# Mutating a minibinder against Pedobacter thioredoxin

The target was thioredoxin from Pedobacter.

Target sequence: MLNTAAREKLFESPEMKAQYAIEYPGYAPDPEAVEKLKSLLQHIKVMIVLGTWCGDCRRQVPRLYKILDQAGFLAEQITLIFVDESKKAANGLTDHLNIDKVPTFIFTENEQEIGRITESPLVTLESDIIEILTK

Starting binder sequence: NEKEREIAKLLGKLAASADTIVQLIQLAEKYEAEGAPEEDVQAAYIGHIQEIKEFGDVLKRLIEVLNQ

Predicted starting complex, target first:
Amino acid sequence: MLNTAAREKLFESPEMKAQYAIEYPGYAPDPEAVEKLKSLLQHIKVMIVLGTWCGDCRRQVPRLYKILDQAGFLAEQITLIFVDESKKAANGLTDHLNIDKVPTFIFTENEQEIGRITESPLVTLESDIIEILTK
Amino acid sequence: NEKEREIAKLLGKLAASADTIVQLIQLAEKYEAEGAPEEDVQAAYIGHIQEIKEFGDVLKRLIEVLNQ
Repeated sequence: MLNTAAREKLFESPEMKAQYAIEYPGYAPDPEAVEKLKSLLQHIKVMIVLGTWCGDCRRQVPRLYKILDQAGFLAEQITLIFVDESKKAANGLTDHLNIDKVPTFIFTENEQEIGRITESPLVTLESDIIEILTK
Repeated sequence: NEKEREIAKLLGKLAASADTIVQLIQLAEKYEAEGAPEEDVQAAYIGHIQEIKEFGDVLKRLIEVLNQ
């Protein structure tokens, strides 16, 4: 299954497109963290809940994609969901997820949430993800 | 503690936002110099202005937390 069109939807927002052009090429994930993630992410799915109206999303979402791309994450492992400023997605897709802040990155294994990152990382995205996956 | 974590997060956001403010204007200038499409130049400028607003919002929140 291809998810390329979903990532390309980010670029319908001019502000997201501009910041993606900075953040994606400019972010350099820790290579040792990426190596660990290659095996840790094999059975993981990530849901990315964002609004392109939010600066934290415009910064963190491209960085997440950079990490996931370097770790070999497949497009089918990613679900991208846009919310409006009330934190609601069209058709109620996020109603059960308790989305308080954006971005929210939800990591699941066997359809069970094992952790999430909200707004921005405590340390780095890649180290926070490893913490979730190795708790 | 929770207050210290919030302050640290807000400081990180201010630093990142300051970088983005500069990077977006530099991107707009680069796009102009390269003759990029007007929509790409405009997107960089719009993002620049919005990031200035976000910086102000984060600074305001930091001041509120520091006064708690």

All structures here were modeled rather than measured, so every effect on binding should be read as a prediction.

## Round 1: Q23Y

Q23Y, in the binder's first helix, ranked far lower than the starting design. The glutamine had rested against target I22, but the tyrosine variant could not be placed reliably on the target, leaving no trustworthy contacts to interpret. A bulky, rigid ring may have been hard to accommodate. The starting design remained the parent, the best design so far and the basis for the next mutation.

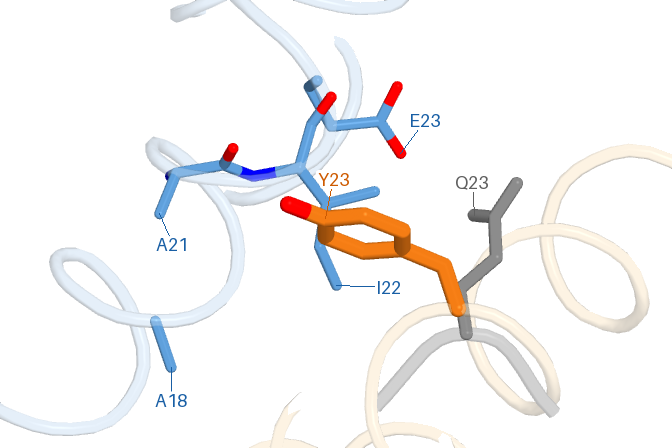
Q23Y, overlaid on the parent's pose, with the old side chain in gray, the new one in orange, and target A18, A21, I22 and E23 in blue. In every panel, a dashed line is a polar contact in that particular model; the text follows the consensus of the predictions, so the two can differ.

## Round 2: A16E

A16E, in helix 1, was predicted to boost binding. Alanine had simply lain against target R59. Glutamate kept that contact and reached target R63 to form a salt bridge, a close pairing of opposite charges, which probably accounted for the gain. Elsewhere, binder I46 shifted from target E15 to P14, and binder E54 met target G55. This variant became the parent.

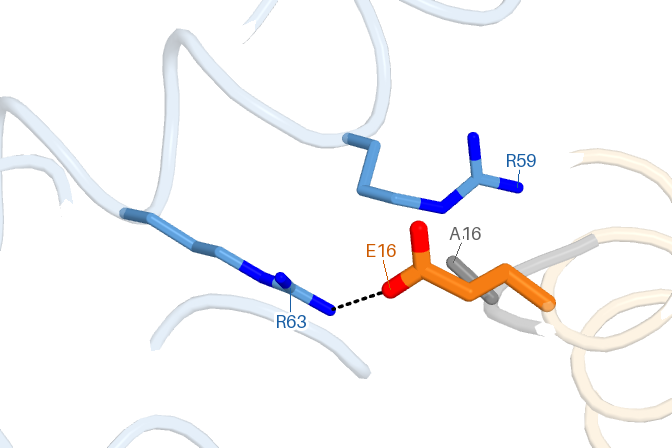
A16E beside target R59 and R63.

## Round 3: L27R

With L27R, in helix 1, predicted binding was greatly reduced. Leucine had made a nonpolar contact with target I22. Arginine still touched I22 and also lay against target A21, hydrogen bonding to its backbone. The added contacts apparently did not repay the cost of bringing a charge, which is normally stabilized by water, onto a hydrophobic patch. L27 was kept.

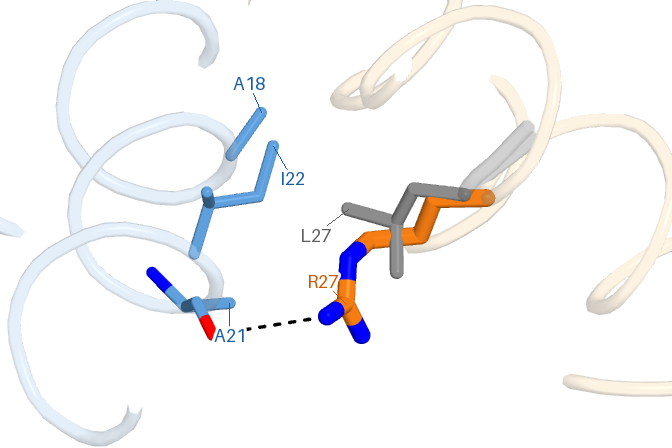
L27R with target A18, A21 and I22.

## Round 4: Q23F

The Q23F variant was expected to be a much weaker binder than the parent. Phenylalanine met target I22 just as glutamine had, so the contacts alone did not explain the drop. Together with the tyrosine result, it suggested that an aromatic ring fitted this helix 1 site poorly, even opposite a hydrophobic residue. The parent stayed as it was.

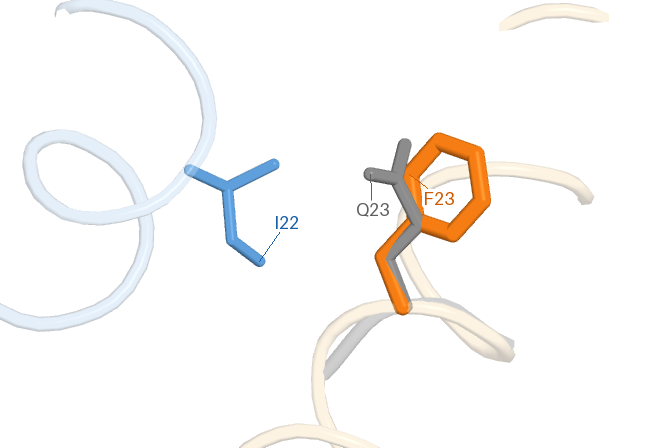
Q23F next to target I22.

## Round 5: E51Q

E51Q, in helix 2, was predicted to diminish binding. The parent's glutamate formed salt bridges with target R58 and R59, whereas glutamine only grazed target Q19 and R59. Binder E39 also lost its bridge to target K17, and binder I46 its contact with target P14. Because glutamine is close to glutamate in shape but neutral, the result pointed to the charge as the useful feature. E51 was retained.

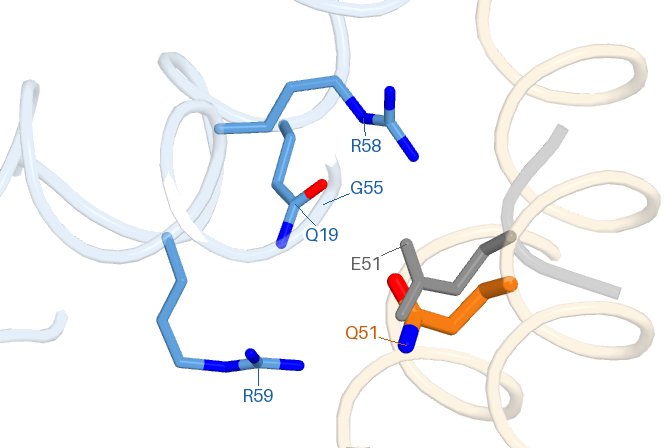
E51Q among target Q19, G55, R58 and R59.

## Round 6: K13N

The helix 1 mutation K13N ranked far below the parent. Lysine had formed salt bridges with target D56 and E119 and lain along E119. The shorter, neutral asparagine made only glancing contact with target D56 and S120, and the bridge from binder E39 to target K17 also disappeared. This acidic spot seemed to call for a long, positive side chain, and K13 stayed.

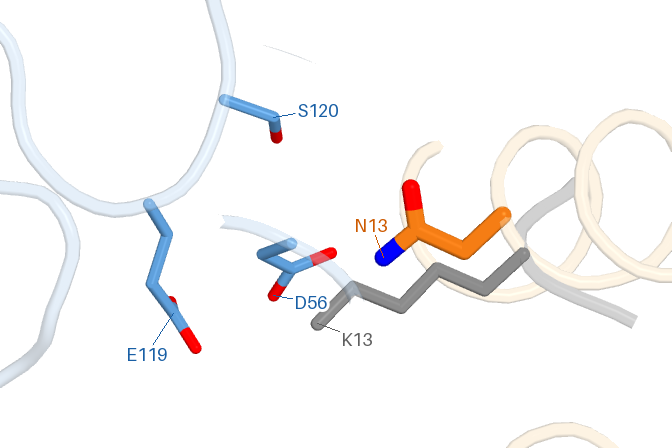
K13N with target D56, E119 and S120.

## Round 7: D40E

D40E, in helix 2, reduced predicted binding. Either acid formed a salt bridge with target K17, but other contacts moved. Binder K9 lost its bridge to target E119, along with its unfavorable closeness to target K101; binder T20 left target Q19; and binder I46 picked up target E15. The extra methylene may have nudged the binder into a poorer overall fit. The mutation was dropped.

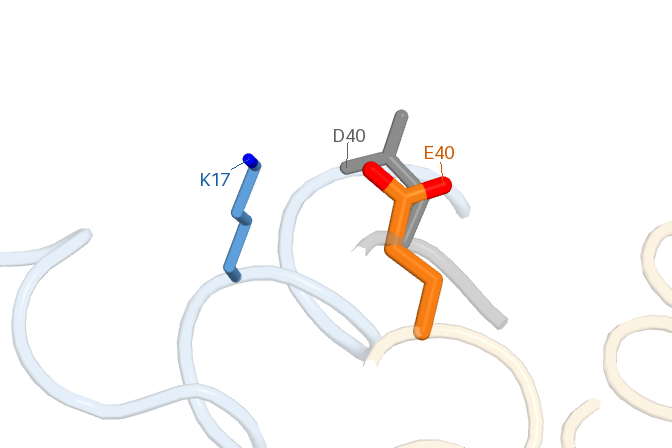
D40E beside target K17.

## Round 8: T20K

The variant carrying T20K, in helix 1, was expected to be a weaker binder. Threonine had sat against target Q19. Lysine instead extended over target I22 and E23 and formed a salt bridge with E23, but it also came near the positive target R63. That repulsion and the lost Q19 contact plausibly outweighed the new bridge. The parent kept T20.

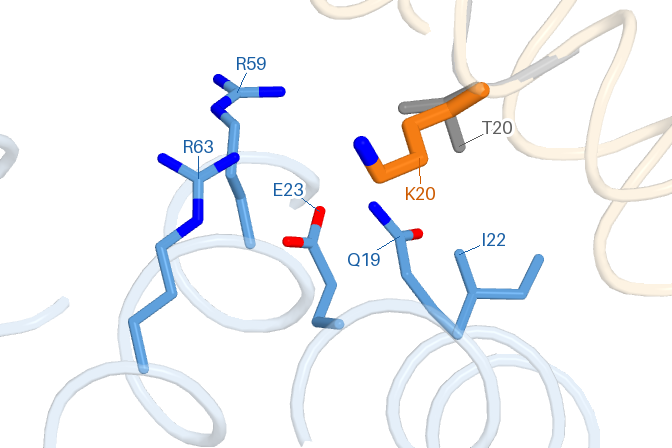
T20K among target Q19, I22, E23, R59 and R63.

## Round 9: A43D

A43D, in helix 2, left predicted binding essentially unchanged. Aspartate preserved alanine's contact with target P14 and added a salt bridge to target K17. Binder E39 and D40 already paired with that lysine, so another acid may have had little to contribute. The mutation was not carried forward.

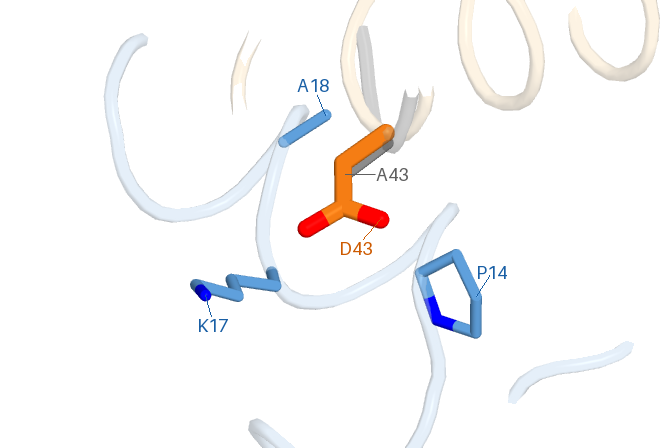
A43D with target P14, K17 and A18.

## Round 10: Y31M

Y31M, in helix 1, was predicted to diminish binding sharply. Tyrosine had only brushed target A21, and methionine made no lasting contact with the target, a difference too small to explain the result. Elsewhere, binder E39 lost target K17, binder E54 lost target G55, and binder I46 moved from target P14 to E15. The ring may have helped hold the binder's helices in position. Y31 was retained.

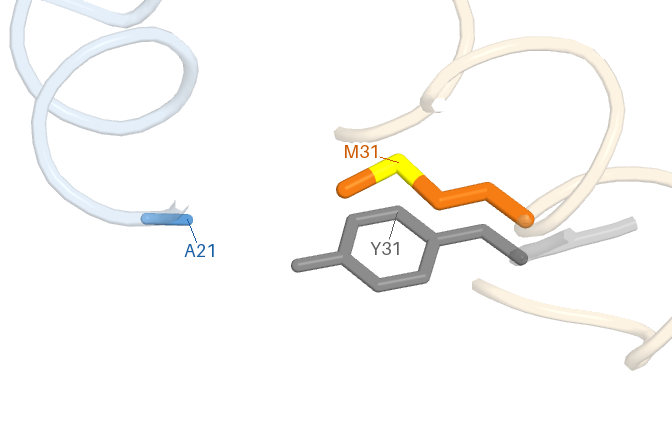
Y31M near target A21.

## Round 11: A43W

A43W ranked much lower than the parent. Where alanine had touched only target P14, tryptophan spread from helix 2 across target P14, K17, A18 and A21. Meanwhile, binder E39 and D40 lost their salt bridges to K17. Since the smaller aspartate had been tolerated, the likely problem was bulk that crowded out these neighboring pairs. Alanine stayed.

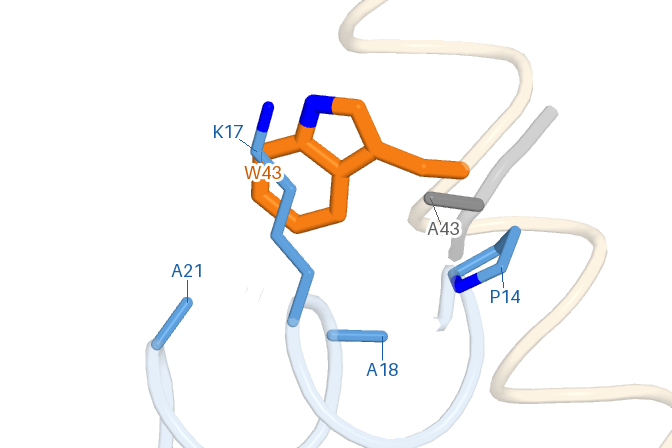
A43W with target P14, K17, A18 and A21.

## Round 12: Q23T

With Q23T, predicted binding was reduced. Threonine, like glutamine, contacted target I22, so the contacts offered no clear cause. Threonine is short and branches next to the backbone, which generally suits a helix less well. Alongside the aromatic results, this hinted that the site preferred a longer, flexible side chain. Q23 was kept.

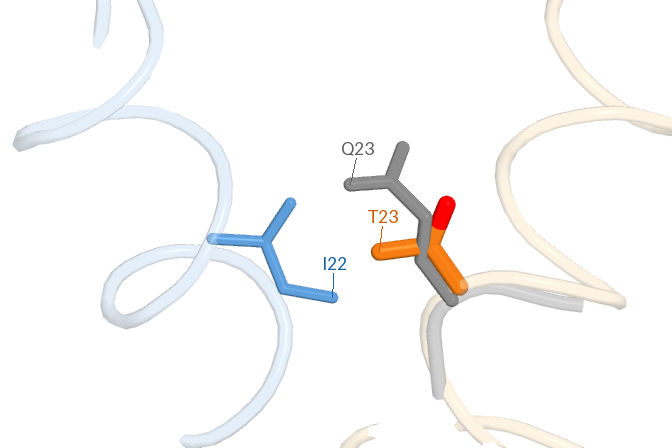
Q23T next to target I22.

## Round 13: E39D

The helix 2 mutation E39D ranked about level with the parent. Glutamate had formed a salt bridge with target K17, while the shorter aspartate had no consistent partner on the target. That bridge therefore seemed dispensable, perhaps because binder D40 still engaged K17, and its loss in earlier rounds was unlikely to explain those drops alone. The parent remained the same.

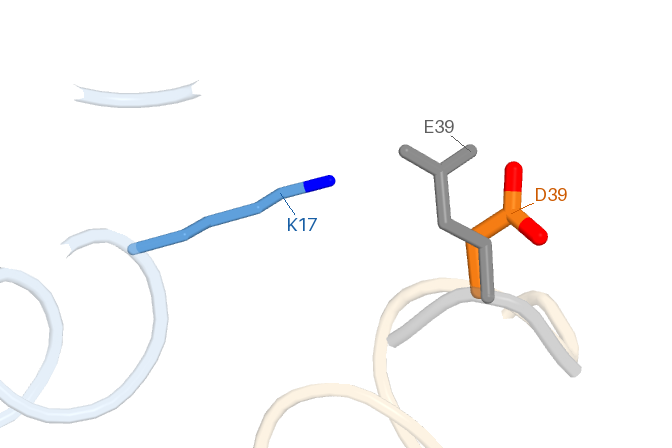
E39D near target K17.

## Round 14: Q50A

Q50A, in helix 2, improved predicted binding. Glutamine had pressed against target E15, whereas alanine only skimmed target E15 and R58, so added contact could not explain the gain. Alanine may have relieved crowding, avoided partly burying a polar group, or steadied the helix. The new parent carried A16E and Q50A.

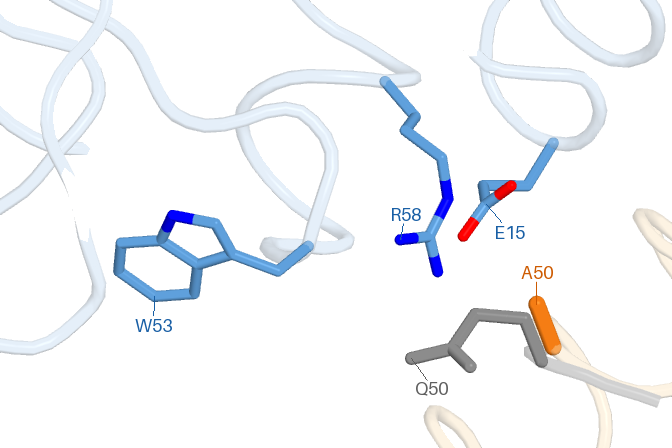
Q50A with target E15, W53 and R58.

## Round 15: E51R

The E51R variant was expected to be a far weaker binder. Glutamate had bridged from helix 2 to target R58 and R59, but with arginine no dependable arrangement of the complex emerged. A positive charge facing these arginines was presumably repelled. This fitted round 5: removing the negative charge was costly, and reversing it appeared more so. E51 stayed.

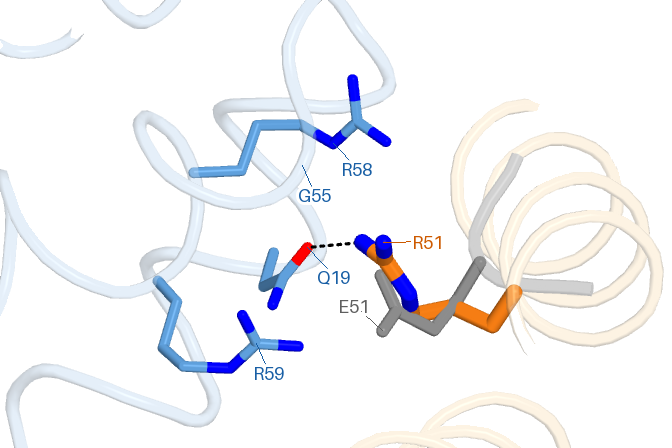
E51R with target Q19, G55, R58 and R59.

## Round 16: Q23K

Q23K made no appreciable difference to predicted binding. Lysine lay against target I22, as glutamine had. Both have a flexible, unbranched stem with a polar tip, which may explain why lysine was tolerated at this helix 1 site when tyrosine, phenylalanine and threonine were not. The parent kept its glutamine.

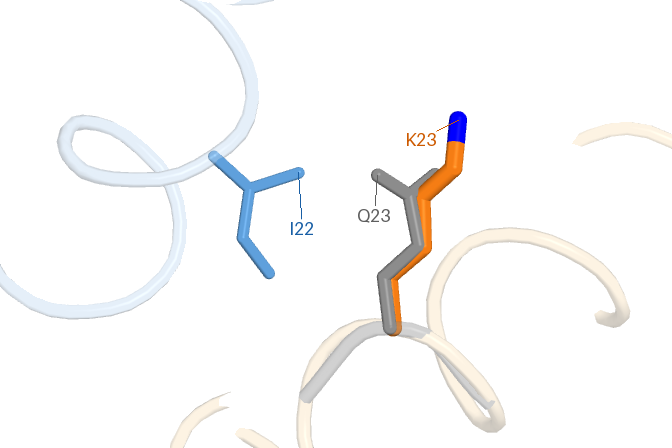
Q23K next to target I22.

## Round 17: E54Y

E54Y, in helix 2, ranked higher than the parent. Glutamate had touched target G55 while holding its negative charge close to the likewise negative target D56. Tyrosine covered G55 and D56 and formed a hydrogen bond with D56. Relief of the repulsion, the new contacts or both could have produced the gain. E54Y joined A16E and Q50A in the parent.

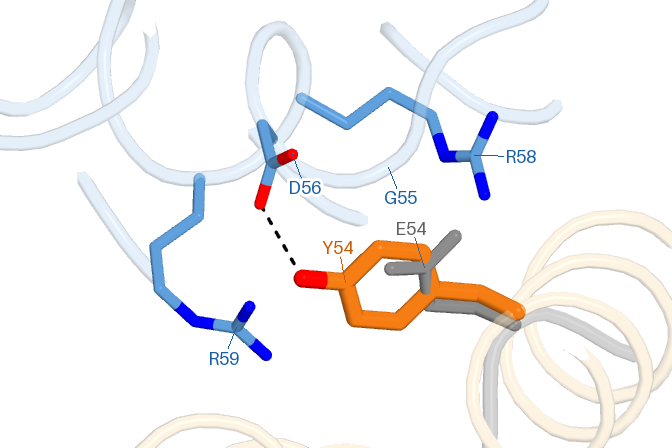
E54Y among target G55, D56, R58 and R59.

## Round 18: Y54H

After Y54H, predicted binding was about the same. Histidine kept the contact with target G55 but gave up tyrosine's contact and hydrogen bond with target D56, while binder L27 gained a contact with target A18. The hydrogen bond thus seemed inessential. What the two rings shared, a flat surface for G55 and no negative charge beside D56, probably mattered more. Y54 was retained.

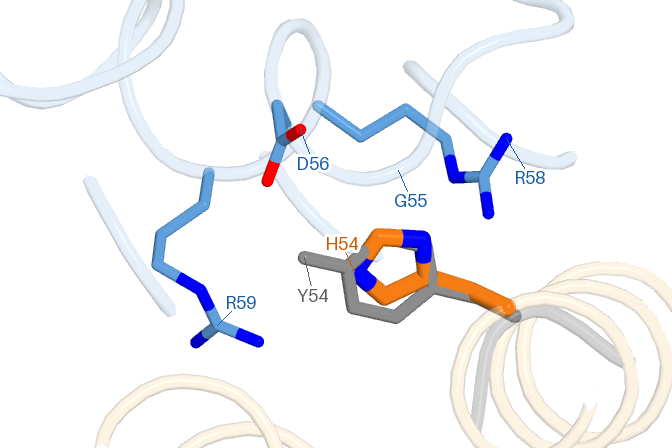
Y54H among target G55, D56, R58 and R59.

## Round 19: L24K

L24K, in helix 1, was predicted to diminish binding. Leucine had nestled against the nonpolar target A18 and I22. Lysine left A18, touched target Q19 and I22, and hydrogen bonded to Q19, but it approached the positive target R58. Binder T20 lost target Q19 and binder L27 lost target I22, while binder I46 and A50 gained target E15. Poorer hydrophobic contact and charge repulsion were the likely costs. L24 stayed.

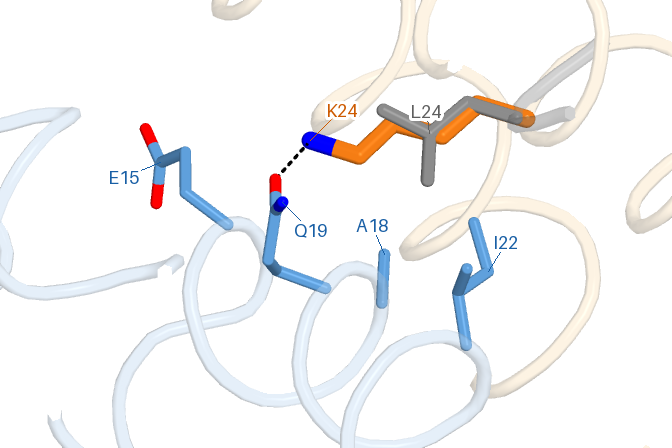
L24K with target E15, A18, Q19 and I22.

## The best design

The best design carried A16E, Q50A and E54Y. It ranked far higher than the starting design, and its interface was predicted with confidence.

Final binder sequence: NEKEREIAKLLGKLAESADTIVQLIQLAEKYEAEGAPEEDVQAAYIGHIAEIKYFGDVLKRLIEVLNQ

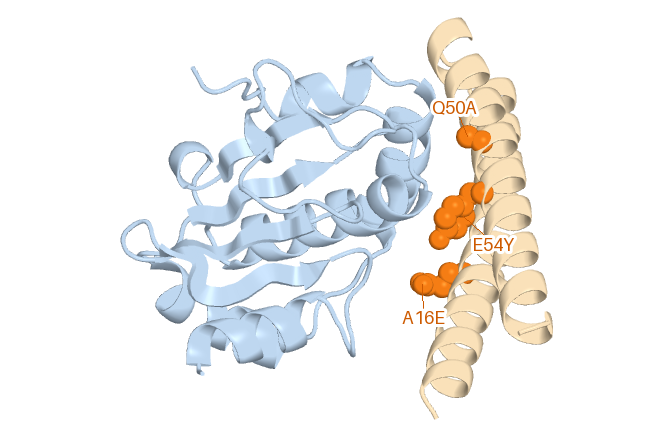
The whole final complex, with the target in pale blue, the binder in pale orange, and side chains that differ from the start as orange spheres.

## What this target wants from a binder

The predictions favored charges matched to the target's surface. Binder E16 and E51 suited the basic patch of target R58, R59 and R63, while the long, positive binder K13 suited target D56 and E119, with binder K9 also bridging to E119. Opposite target K17, binder position 40 did better with aspartate than with glutamate. At binder position 54, beside target G55 and D56, tyrosine outranked glutamate, and histidine did about as well as tyrosine.

Around target A18 and I22, the predictions favored leucines at binder positions 24 and 27, flanked by a flexible glutamine or lysine at 23 and threonine rather than lysine at 20. Small side chains suited binder position 43, which met target P14 alongside binder I46, and binder position 50, near target E15. Binder Y31 was worth keeping despite its faint contact with the target.

The changes to avoid in the binder were aromatic rings or threonine at 23, great bulk at 43, positive charges at 20, 24, 27 or 51, and loss of the charge at 13 or 51. Extra contacts alone were a poor guide, since a new salt bridge or hydrogen bond often came with no predicted gain when the side chain's size or charge did not suit its neighbors.